The surface this binder covers is mostly helical: a stretch of leucines, isoleucines and aromatic rings, bordered by loops and scattered with charged side chains. It belongs to a kinase-like protein from Gigaspora margarita, and the sequence used here may be just one domain of that protein.

Target sequence: MTSDSTNSNTLTDGRPSFMDPQSLKNPTYKHTTKSDIYSYGVILWEISSGHKPFPTLKRIQIAIKIYNGEREQPIKDTPPEYVELYKRCWDDEPDNRPKIEEILDFFKSYTLKKPSEGSLEKENIFKFYGHNQFRKVIY

The binder is a 71-residue miniprotein with three helices.

Starting sequence: MKLSPEELFLIRVQRFLKFIKARPDDDEESEKELDKIIKEIEKDLLKFISKVYPNWGINIIKRYKKKKKKQ

Predicted structure:
């Protein structure tokens, strides 16, 4: 408590909660598209929880937890599919993380409720929702 | 044609990440903009998840402490 004045010196920039754990383990690790997917997973968890990850921990404590493979726990009422999605996103191994198109397809299947017609359904969705505008922003 | 809610949600998440990567320093205007982007992301997600999971959507709203922001 008496050292709370140093809390203003904790770096709020580059929060370890969103950092690819590969970057924490190897300072020369180059950021990749899969590093962004890791951050997506943390954001998805944050939305379900209503608060920032590890809200009582300092930056260095969060980095140690992420480095060791620790993650925030699922919120009790979160749909299992949503939990599975963000856990894939924040997997320690980049090759296990989904591509951005898989994340989009996941959320589109919520709206349509018929994911088993995926190939034809995906093509119709892209034509209907302005696929070119989506690509210009994401890619 | 207009983008779907799911596409808008992911576009805003991507803009959030690009914004963080483009800002080497933390400043007050950047934090206000990040807060704005986060709230838009939440609104977009809630728009389509409430259709499929209405109870979950209600619980997310409860967690976000609705007293702070009145229009």
């Amino acid at each position: 408590m008496t050292s709370d004045s140093t809390n203003s010196n904790t770096l709020t920039d580059g929060r370890p909660s969103f950092m690819d754990p590969q970057s924490l383990k190897n300072p020369t690790y180059k950021h990749t598209t899969k590093s962004d997917i890791y951050s997506y997973g943390v954001i998805l968890w944050e939305i379900s929880s209503g608060h920032k990850p590890f809200p009582t921990l300092k930056r260095i404590q969060i980095a140690i937890k992420i480095y060791n493979g620790e993650r925030e726990q699922p919120i009790k009422d979160t749909p299992p599919e949503y939990v599975e999605l963000y856990k894939r996103c924040w997997d320690d191994e980049p090759d296990n993380r989904p591509k951005i198109e898989e994340i989009l397809d996941f959320f589109k299947s919520y709206t349509l409720k018929k994911p088993s017609e995926g190939s034809l359904e995906k093509e119709n969705i892209f034509k209907f929702y302005g696929h070119n505008q989506f690509r210009k922003v994401i890619y | 044609m207009k983008l779907s809610p799911e596409e808008l949600f992911l576009i805003r998440v991507q803009r959030f990440l690009k914004f963080i990567k483009a800002r080497p320093d933390d400043d007050e205007e950047s934090e206000k903009e990040l807060d704005k982007i986060i709230k838009e992301i939440e609104k977009d997600l809630l728009k389509f998840i409430s259709k499929v999971y209405p109870n979950w959507g209600i619980n997310i709203i409860k967690r976000y402490k609705k007293k702070k922001k009145k229009q």

Its first helix lies across the target's Asp36, Tyr40, Ile43 and Leu104. The second meets the target's Phe107 and Tyr110, and the third reaches its Ser48 to Gly50 and the loop carrying Asp77.

Every structure here is computed, and every verdict on binding is a prediction from a modelled interface, not a measurement. Each candidate is compared with the parent sequence, meaning the best design up to that point.

The Asp26 to Leu variant, modelled in complex with the target, is seemingly a weaker binder. This loop aspartate has no steady partner on the target, yet with leucine the binder cannot be placed confidently. The contacts don't explain why, though an exposed loop may simply prefer a polar residue. The parent sequence stays.

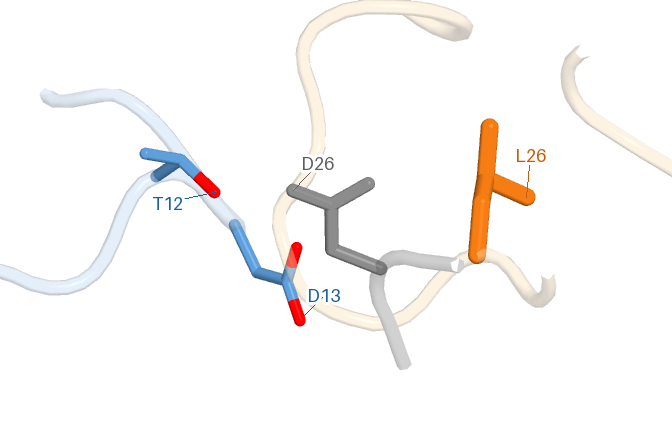
Asp26 to Leu, laid onto the parent's pose near the target's Thr12 and Asp13, with the old side chain gray, the new one orange and target residues blue. These views use one predicted model apiece and draw its polar contacts as dashes; only those that persist from model to model count as bonds in the text.

Next comes Tyr64 to Phe in the third helix, and predicted binding improves. Both rings rest against the target's Gly50, which has no side chain and lets them come close. The tyrosine hydroxyl has no evident partner there, so removing it may spare the cost of stripping away its water. Elsewhere, the binder's Arg23 gains a backbone hydrogen bond to the target's Arg15. Phe64 joins the parent sequence.

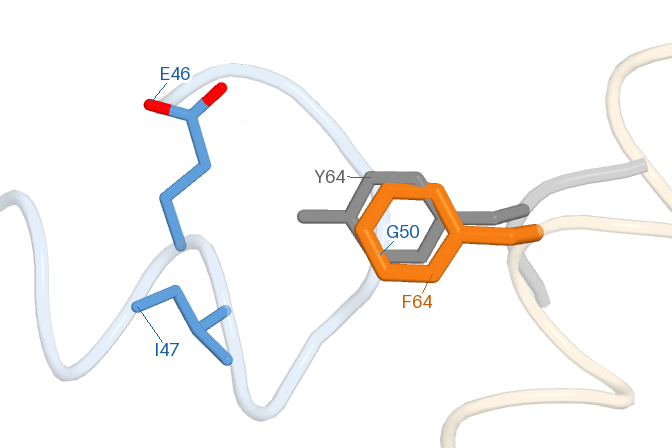
Tyr64 to Phe beside the target's Glu46, Ile47 and Gly50.

For Gln14 to Met, predicted binding is much lower. This first-helix glutamine hydrogen-bonds to the target's Tyr40 and leans on both that ring and Ile138. Methionine has a similar reach but lacks the polar tip, which may be why the variant finds no reliable position on the target. Gln14 stays.

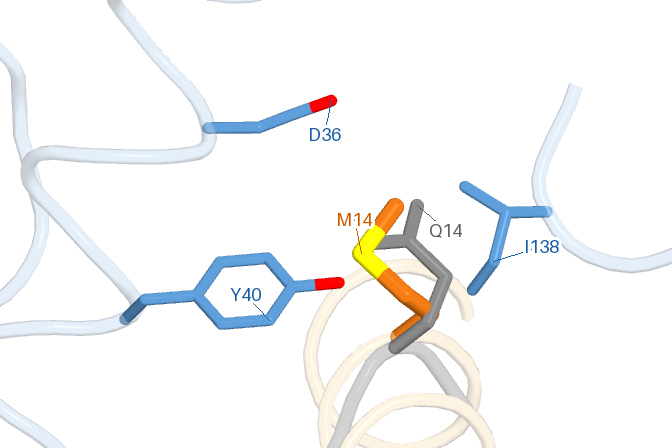
Gln14 to Met, laid onto the parent's pose with the target's Asp36, Tyr40 and Ile138.

With Ile20 to Val, the binder may well bind less avidly, the model suggests. Isoleucine, late in the first helix, touches the target's Arg15 and Phe18. Valine is one carbon shorter and holds neither steadily, so reach seems to matter. The backbone bond from the binder's Arg23 disappears too, and the mutation is dropped.

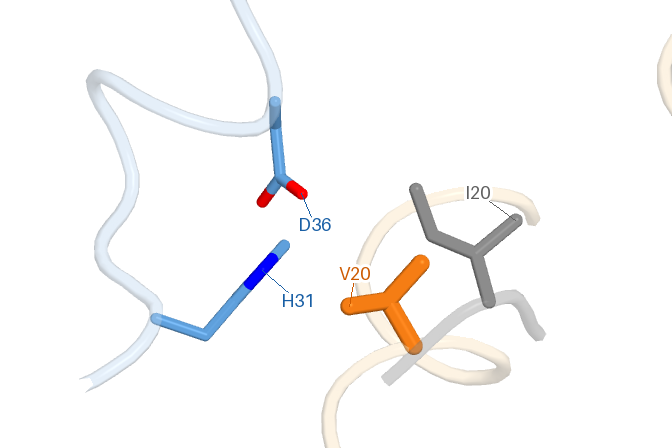
Ile20 to Val near the target's His31 and Asp36, with the old binder laid onto the new pose.

The candidate combining Phe48 to Ser and Lys51 to Trp, both in the second helix, is a far weaker binder as modelled. Phenylalanine sits against the target's Phe107, whereas serine only grazes that ring, Tyr110 and Thr111. Tryptophan settles on the target's Lys114 and Pro115, where lysine had only a glancing contact with Lys114. The binder shifts, and its Glu7 loses a salt bridge to the target's Lys108. Lost hydrophobic cover is a plausible cause, but the two effects can't be separated. Neither mutation is kept.

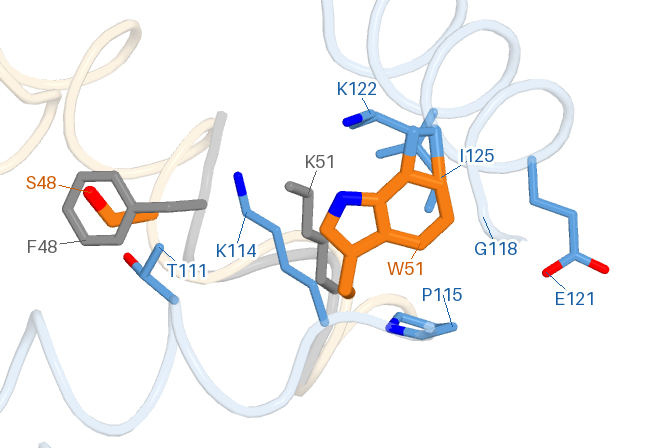
Phe48 to Ser and Lys51 to Trp near the target's Thr111, Lys114 and Pro115, with the old binder laid onto the new pose.

Then come Lys21 to Glu and Arg63 to Ile, and predicted binding worsens sharply. In the parent, the first helix's Lys21 forms a salt bridge with the target's Asp36, and the third helix's Arg63 forms one with its Asp77. Glutamate would put like charges together, and isoleucine offers no charge at all. Either could explain why no trustworthy complex emerges, and both are discarded.

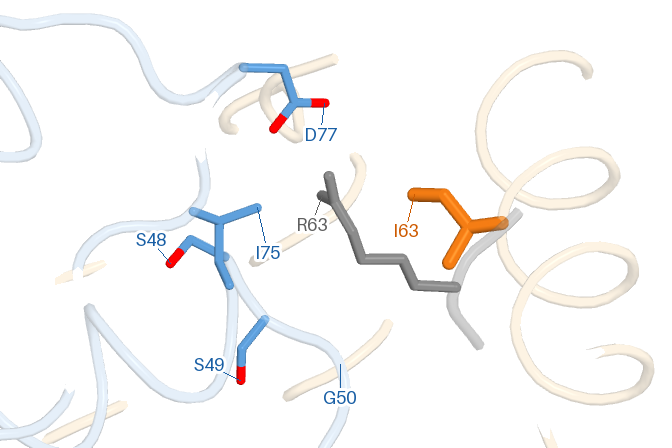
Arg63 to Ile, laid onto the parent's pose among the target's Ser48, Ser49, Gly50 and Asp77.

For Phe48 to Ile together with Ile49 to Val, predicted binding is much higher. The binder's Ile48 keeps the contact with the target's Phe107 and adds Tyr110, which Val49 touches just as its predecessor did. The neighboring Leu45 on the binder gains contacts with the target's Ile47 and Tyr82. Smaller hydrophobic side chains may let the second helix seat more snugly, although neither mutation is tested alone. Both enter the parent sequence.

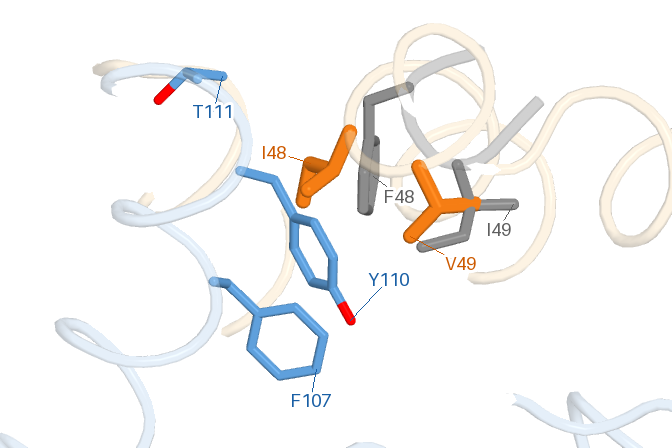
Phe48 to Ile and Ile49 to Val against the target's Phe107, Tyr110 and Thr111.

With Lys67 to Arg, the binder is expected to bind more avidly. From the loop after the third helix, lysine only brushes the target's Gly50 and His51. Arginine forms a salt bridge with the target's Glu46 and a hydrogen bond to the backbone of Gly50. Its broad guanidinium group can serve several partners at once, which probably accounts for the gain. Arg67 is carried forward.

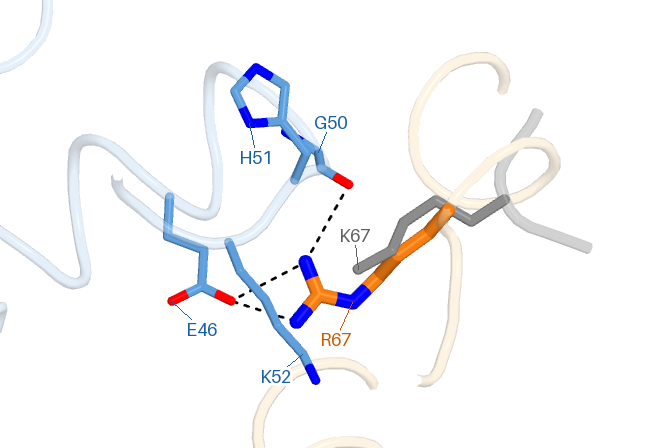
Lys67 to Arg with the target's Glu46, Gly50, His51 and Lys52.

The Arg63 to Lys variant, modelled on the target, is seemingly no different as a binder. Lysine preserves the salt bridge to the target's Asp77 and the contact with Ser49, while giving up a hydrogen bond to the backbone of Ser48. That bond appears dispensable as long as the charge pair survives. The parent keeps arginine.

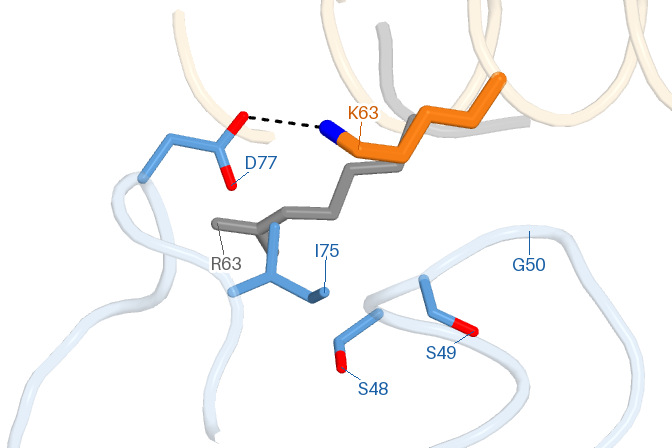
Arg63 to Lys among the target's Ser48, Ser49, Gly50 and Asp77.

The next mutation is Phe16 to Ala, and predicted binding holds. The first-helix ring lies on the target's Phe18 and Ile43, while alanine scarcely reaches Ile43. A new hydrogen bond from the binder's Ser30 to the target's Arg15 may compensate, or the ring may contribute less than its size suggests. Phe16 remains.

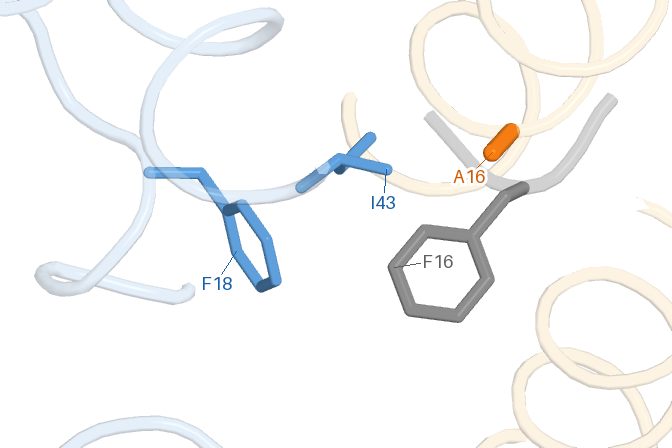
Phe16 to Ala beside the target's Phe18 and Ile43.

For the combination of Leu17 to Ile, Lys21 to Tyr and Arg23 to Tyr, predicted binding is higher. In the first helix, Ile17 meets the same target residues as leucine did: Asp36, Ser39, Tyr40 and Ile43. Tyr21 rests on the target's His31, replacing lysine's hydrogen bond to it and salt bridge to Asp36. In the following loop, Tyr23 retains the backbone bond to the target's Arg15. The binder's Gln14 now hydrogen-bonds to Asp36, and its Leu10 backbone to Tyr40. No single mutation can take the credit, and all three join the parent sequence.

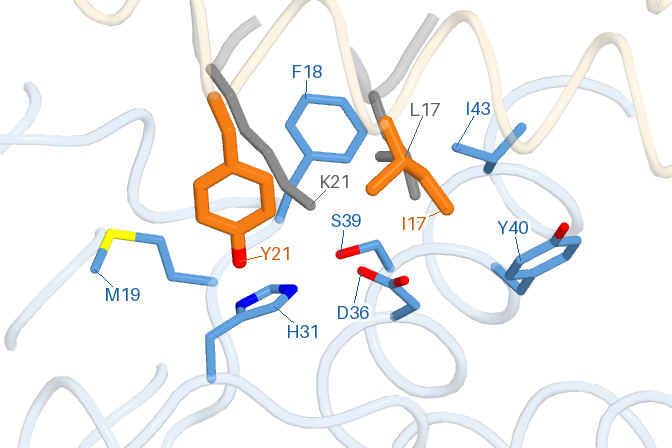
Leu17 to Ile and Lys21 to Tyr near the target's His31, Asp36, Ser39, Tyr40 and Ile43.

With Arg63 to Ser, the model suggests the binder may well bind less avidly. Serine only skims the target's Ser49 and Gly50, losing the Asp77 salt bridge and the Ser48 backbone bond. The binder's Trp56 and Asn59 also let go of Asp77. Given that lysine alone is tolerated here, a long, positive side chain seems to help secure this helix. Arg63 stays.

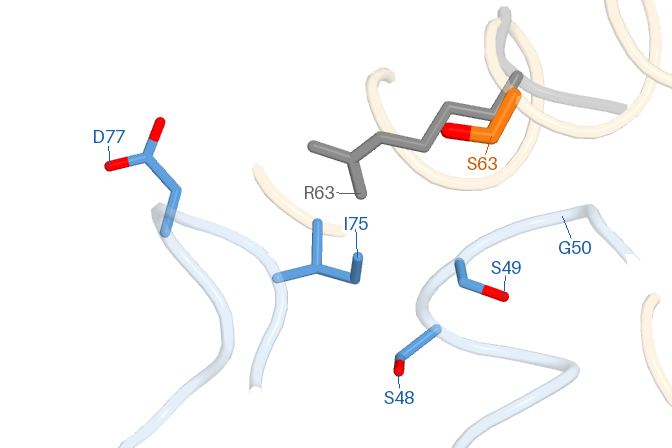
Arg63 to Ser with the target's Ser48, Ser49, Gly50 and Asp77.

The variant carrying Tyr21 to Arg and Lys51 to Asn is, as modelled, about as good a binder as its parent. Arginine still lies against the target's His31, adds a hydrogen bond to it and restores the Asp36 salt bridge. Asparagine gives up lysine's faint contact with the target's Lys114. The added polar bonds bring no net gain in this pairing, and the parent is unchanged.

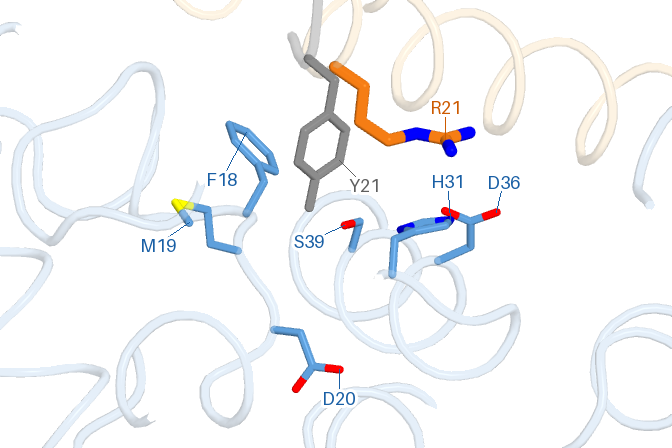
Tyr21 to Arg near the target's Met19, His31 and Asp36.

Another candidate brings together Leu10 to Phe, Ile20 to Phe and Asp26 to Met, and predicted binding worsens greatly. Phe10 reaches the target's Ile100 and Tyr129 but loses leucine's contact with Ile103 and its backbone bond to Tyr40. Phe20 adds the target's Met19. Met26 forfeits the salt bridge that aspartate, in this parent, makes with the target's Arg59. The binder moves, and its Gln14 no longer hydrogen-bonds to Tyr40. Extra bulk, the lost charge or both could be responsible. None of the mutations is retained.

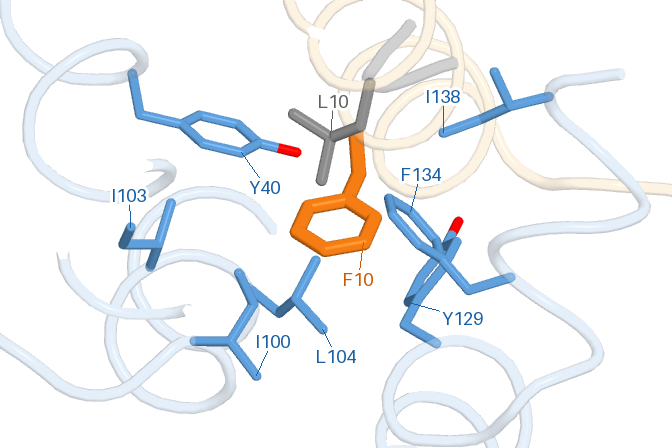
Leu10 to Phe among the target's Tyr40, Ile100, Ile103, Leu104, Tyr129 and Phe134.

For Glu6 to Leu, Trp56 to Phe and Arg63 to Lys together, predicted binding is much lower. At the start of the first helix, leucine cannot make glutamate's hydrogen bond to the target's Thr111. In the third, Phe56 stays on the target's Thr78, Pro79 and Tyr82 but trades Asp77 for Ser48, and Lys63 now misses the Asp77 salt bridge. The binder shifts, pulling its Phe9 off the target's Ile47 and Phe107. Since Lys63 is harmless alone in an earlier parent, suspicion falls on the other mutations or on the combination. All are set aside.

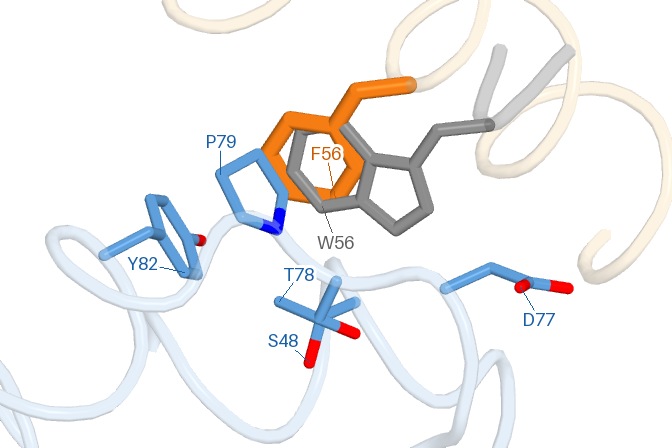
Trp56 to Phe beside the target's Ser48, Asp77, Thr78, Pro79 and Tyr82.

With Tyr23 to Met, the binder is expected to bind just as before. This loop position holds the target's Arg15 through its backbone, and arginine, tyrosine and methionine all make that bond, so the side chain probably matters little. The parent keeps Tyr23.

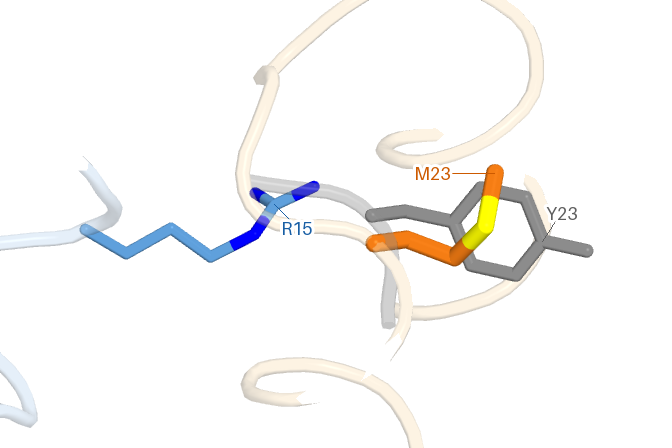
Tyr23 to Met next to the target's Arg15.

The variant with Val13 to Ala and Gln14 to Lys, modelled in the complex, is seemingly no different as a binder. In the first helix, alanine keeps valine's contact with the target's Tyr40 but loses Ile43. Lysine replaces glutamine's hydrogen bonds to the target's Asp36 and Tyr40 with a salt bridge to Asp36, and touches Val137 instead of Ile138. Set beside the methionine result, this suggests position 14 needs a polar tip, though not necessarily an amide. Neither mutation is adopted.

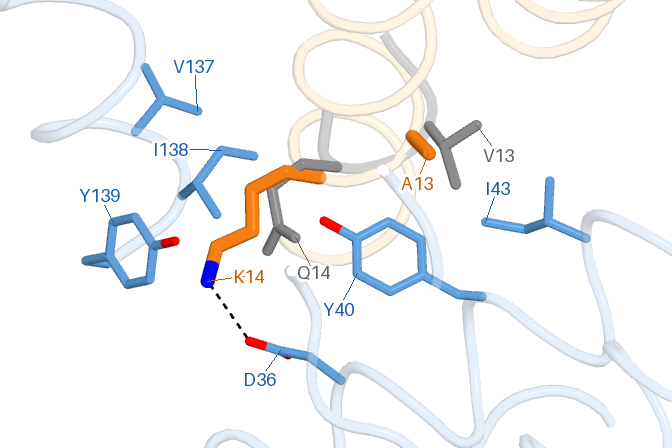
Val13 to Ala and Gln14 to Lys with the target's Asp36, Tyr40, Ile43, Val137 and Ile138.

The best design overall carries Leu17 to Ile, Lys21 to Tyr, Arg23 to Tyr, Phe48 to Ile, Ile49 to Val, Tyr64 to Phe and Lys67 to Arg. It is predicted to bind far better than the starting sequence, and its interface is modelled with confidence.

Final sequence: MKLSPEELFLIRVQRFIKFIYAYPDDDEESEKELDKIIKEIEKDLLKIVSKVYPNWGINIIKRFKKRKKKQ

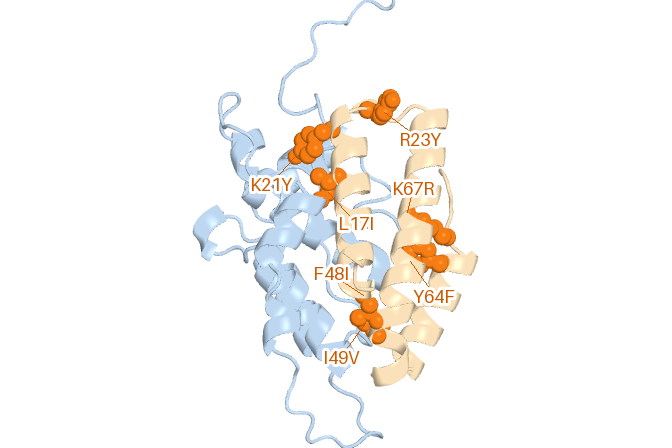
The final complex, with the target pale blue, the binder pale orange and the side chains that differ from the start as orange spheres.

So what does this target want? The predictions favor close-fitting hydrophobic side chains through the middle of the interface. The binder's Phe9, Leu10 and Ile17 cover the surface around the target's Tyr40, Ile47 and Leu104, while Ile20 supplies the reach to Arg15 and Phe18. On the second helix, Leu45, Ile48 and Val49 suit the patch around the target's Phe107 and Tyr110. On the third, Trp56 lies over the target's Pro79 and Tyr82, and a plain phenyl ring at 64 suits Gly50.

Around that core, the predictions favor well-matched polar groups: a polar tip at binder position 14 for the target's Asp36 or Tyr40, arginine or lysine at 63 for Asp77, and arginine at 67 for Glu46. Binder positions 16 and 23 look forgiving, and 21 appears to accept either tyrosine or arginine.

They disfavor hydrophobic replacements for the binder's Gln14 or Asp26, and shorter side chains at 20 or 63. Larger rings at 10, 20 and 51, serine at 48, glutamate at 21, leucine at 6 and phenylalanine at 56 also deserve caution, although each is seen only alongside other mutations.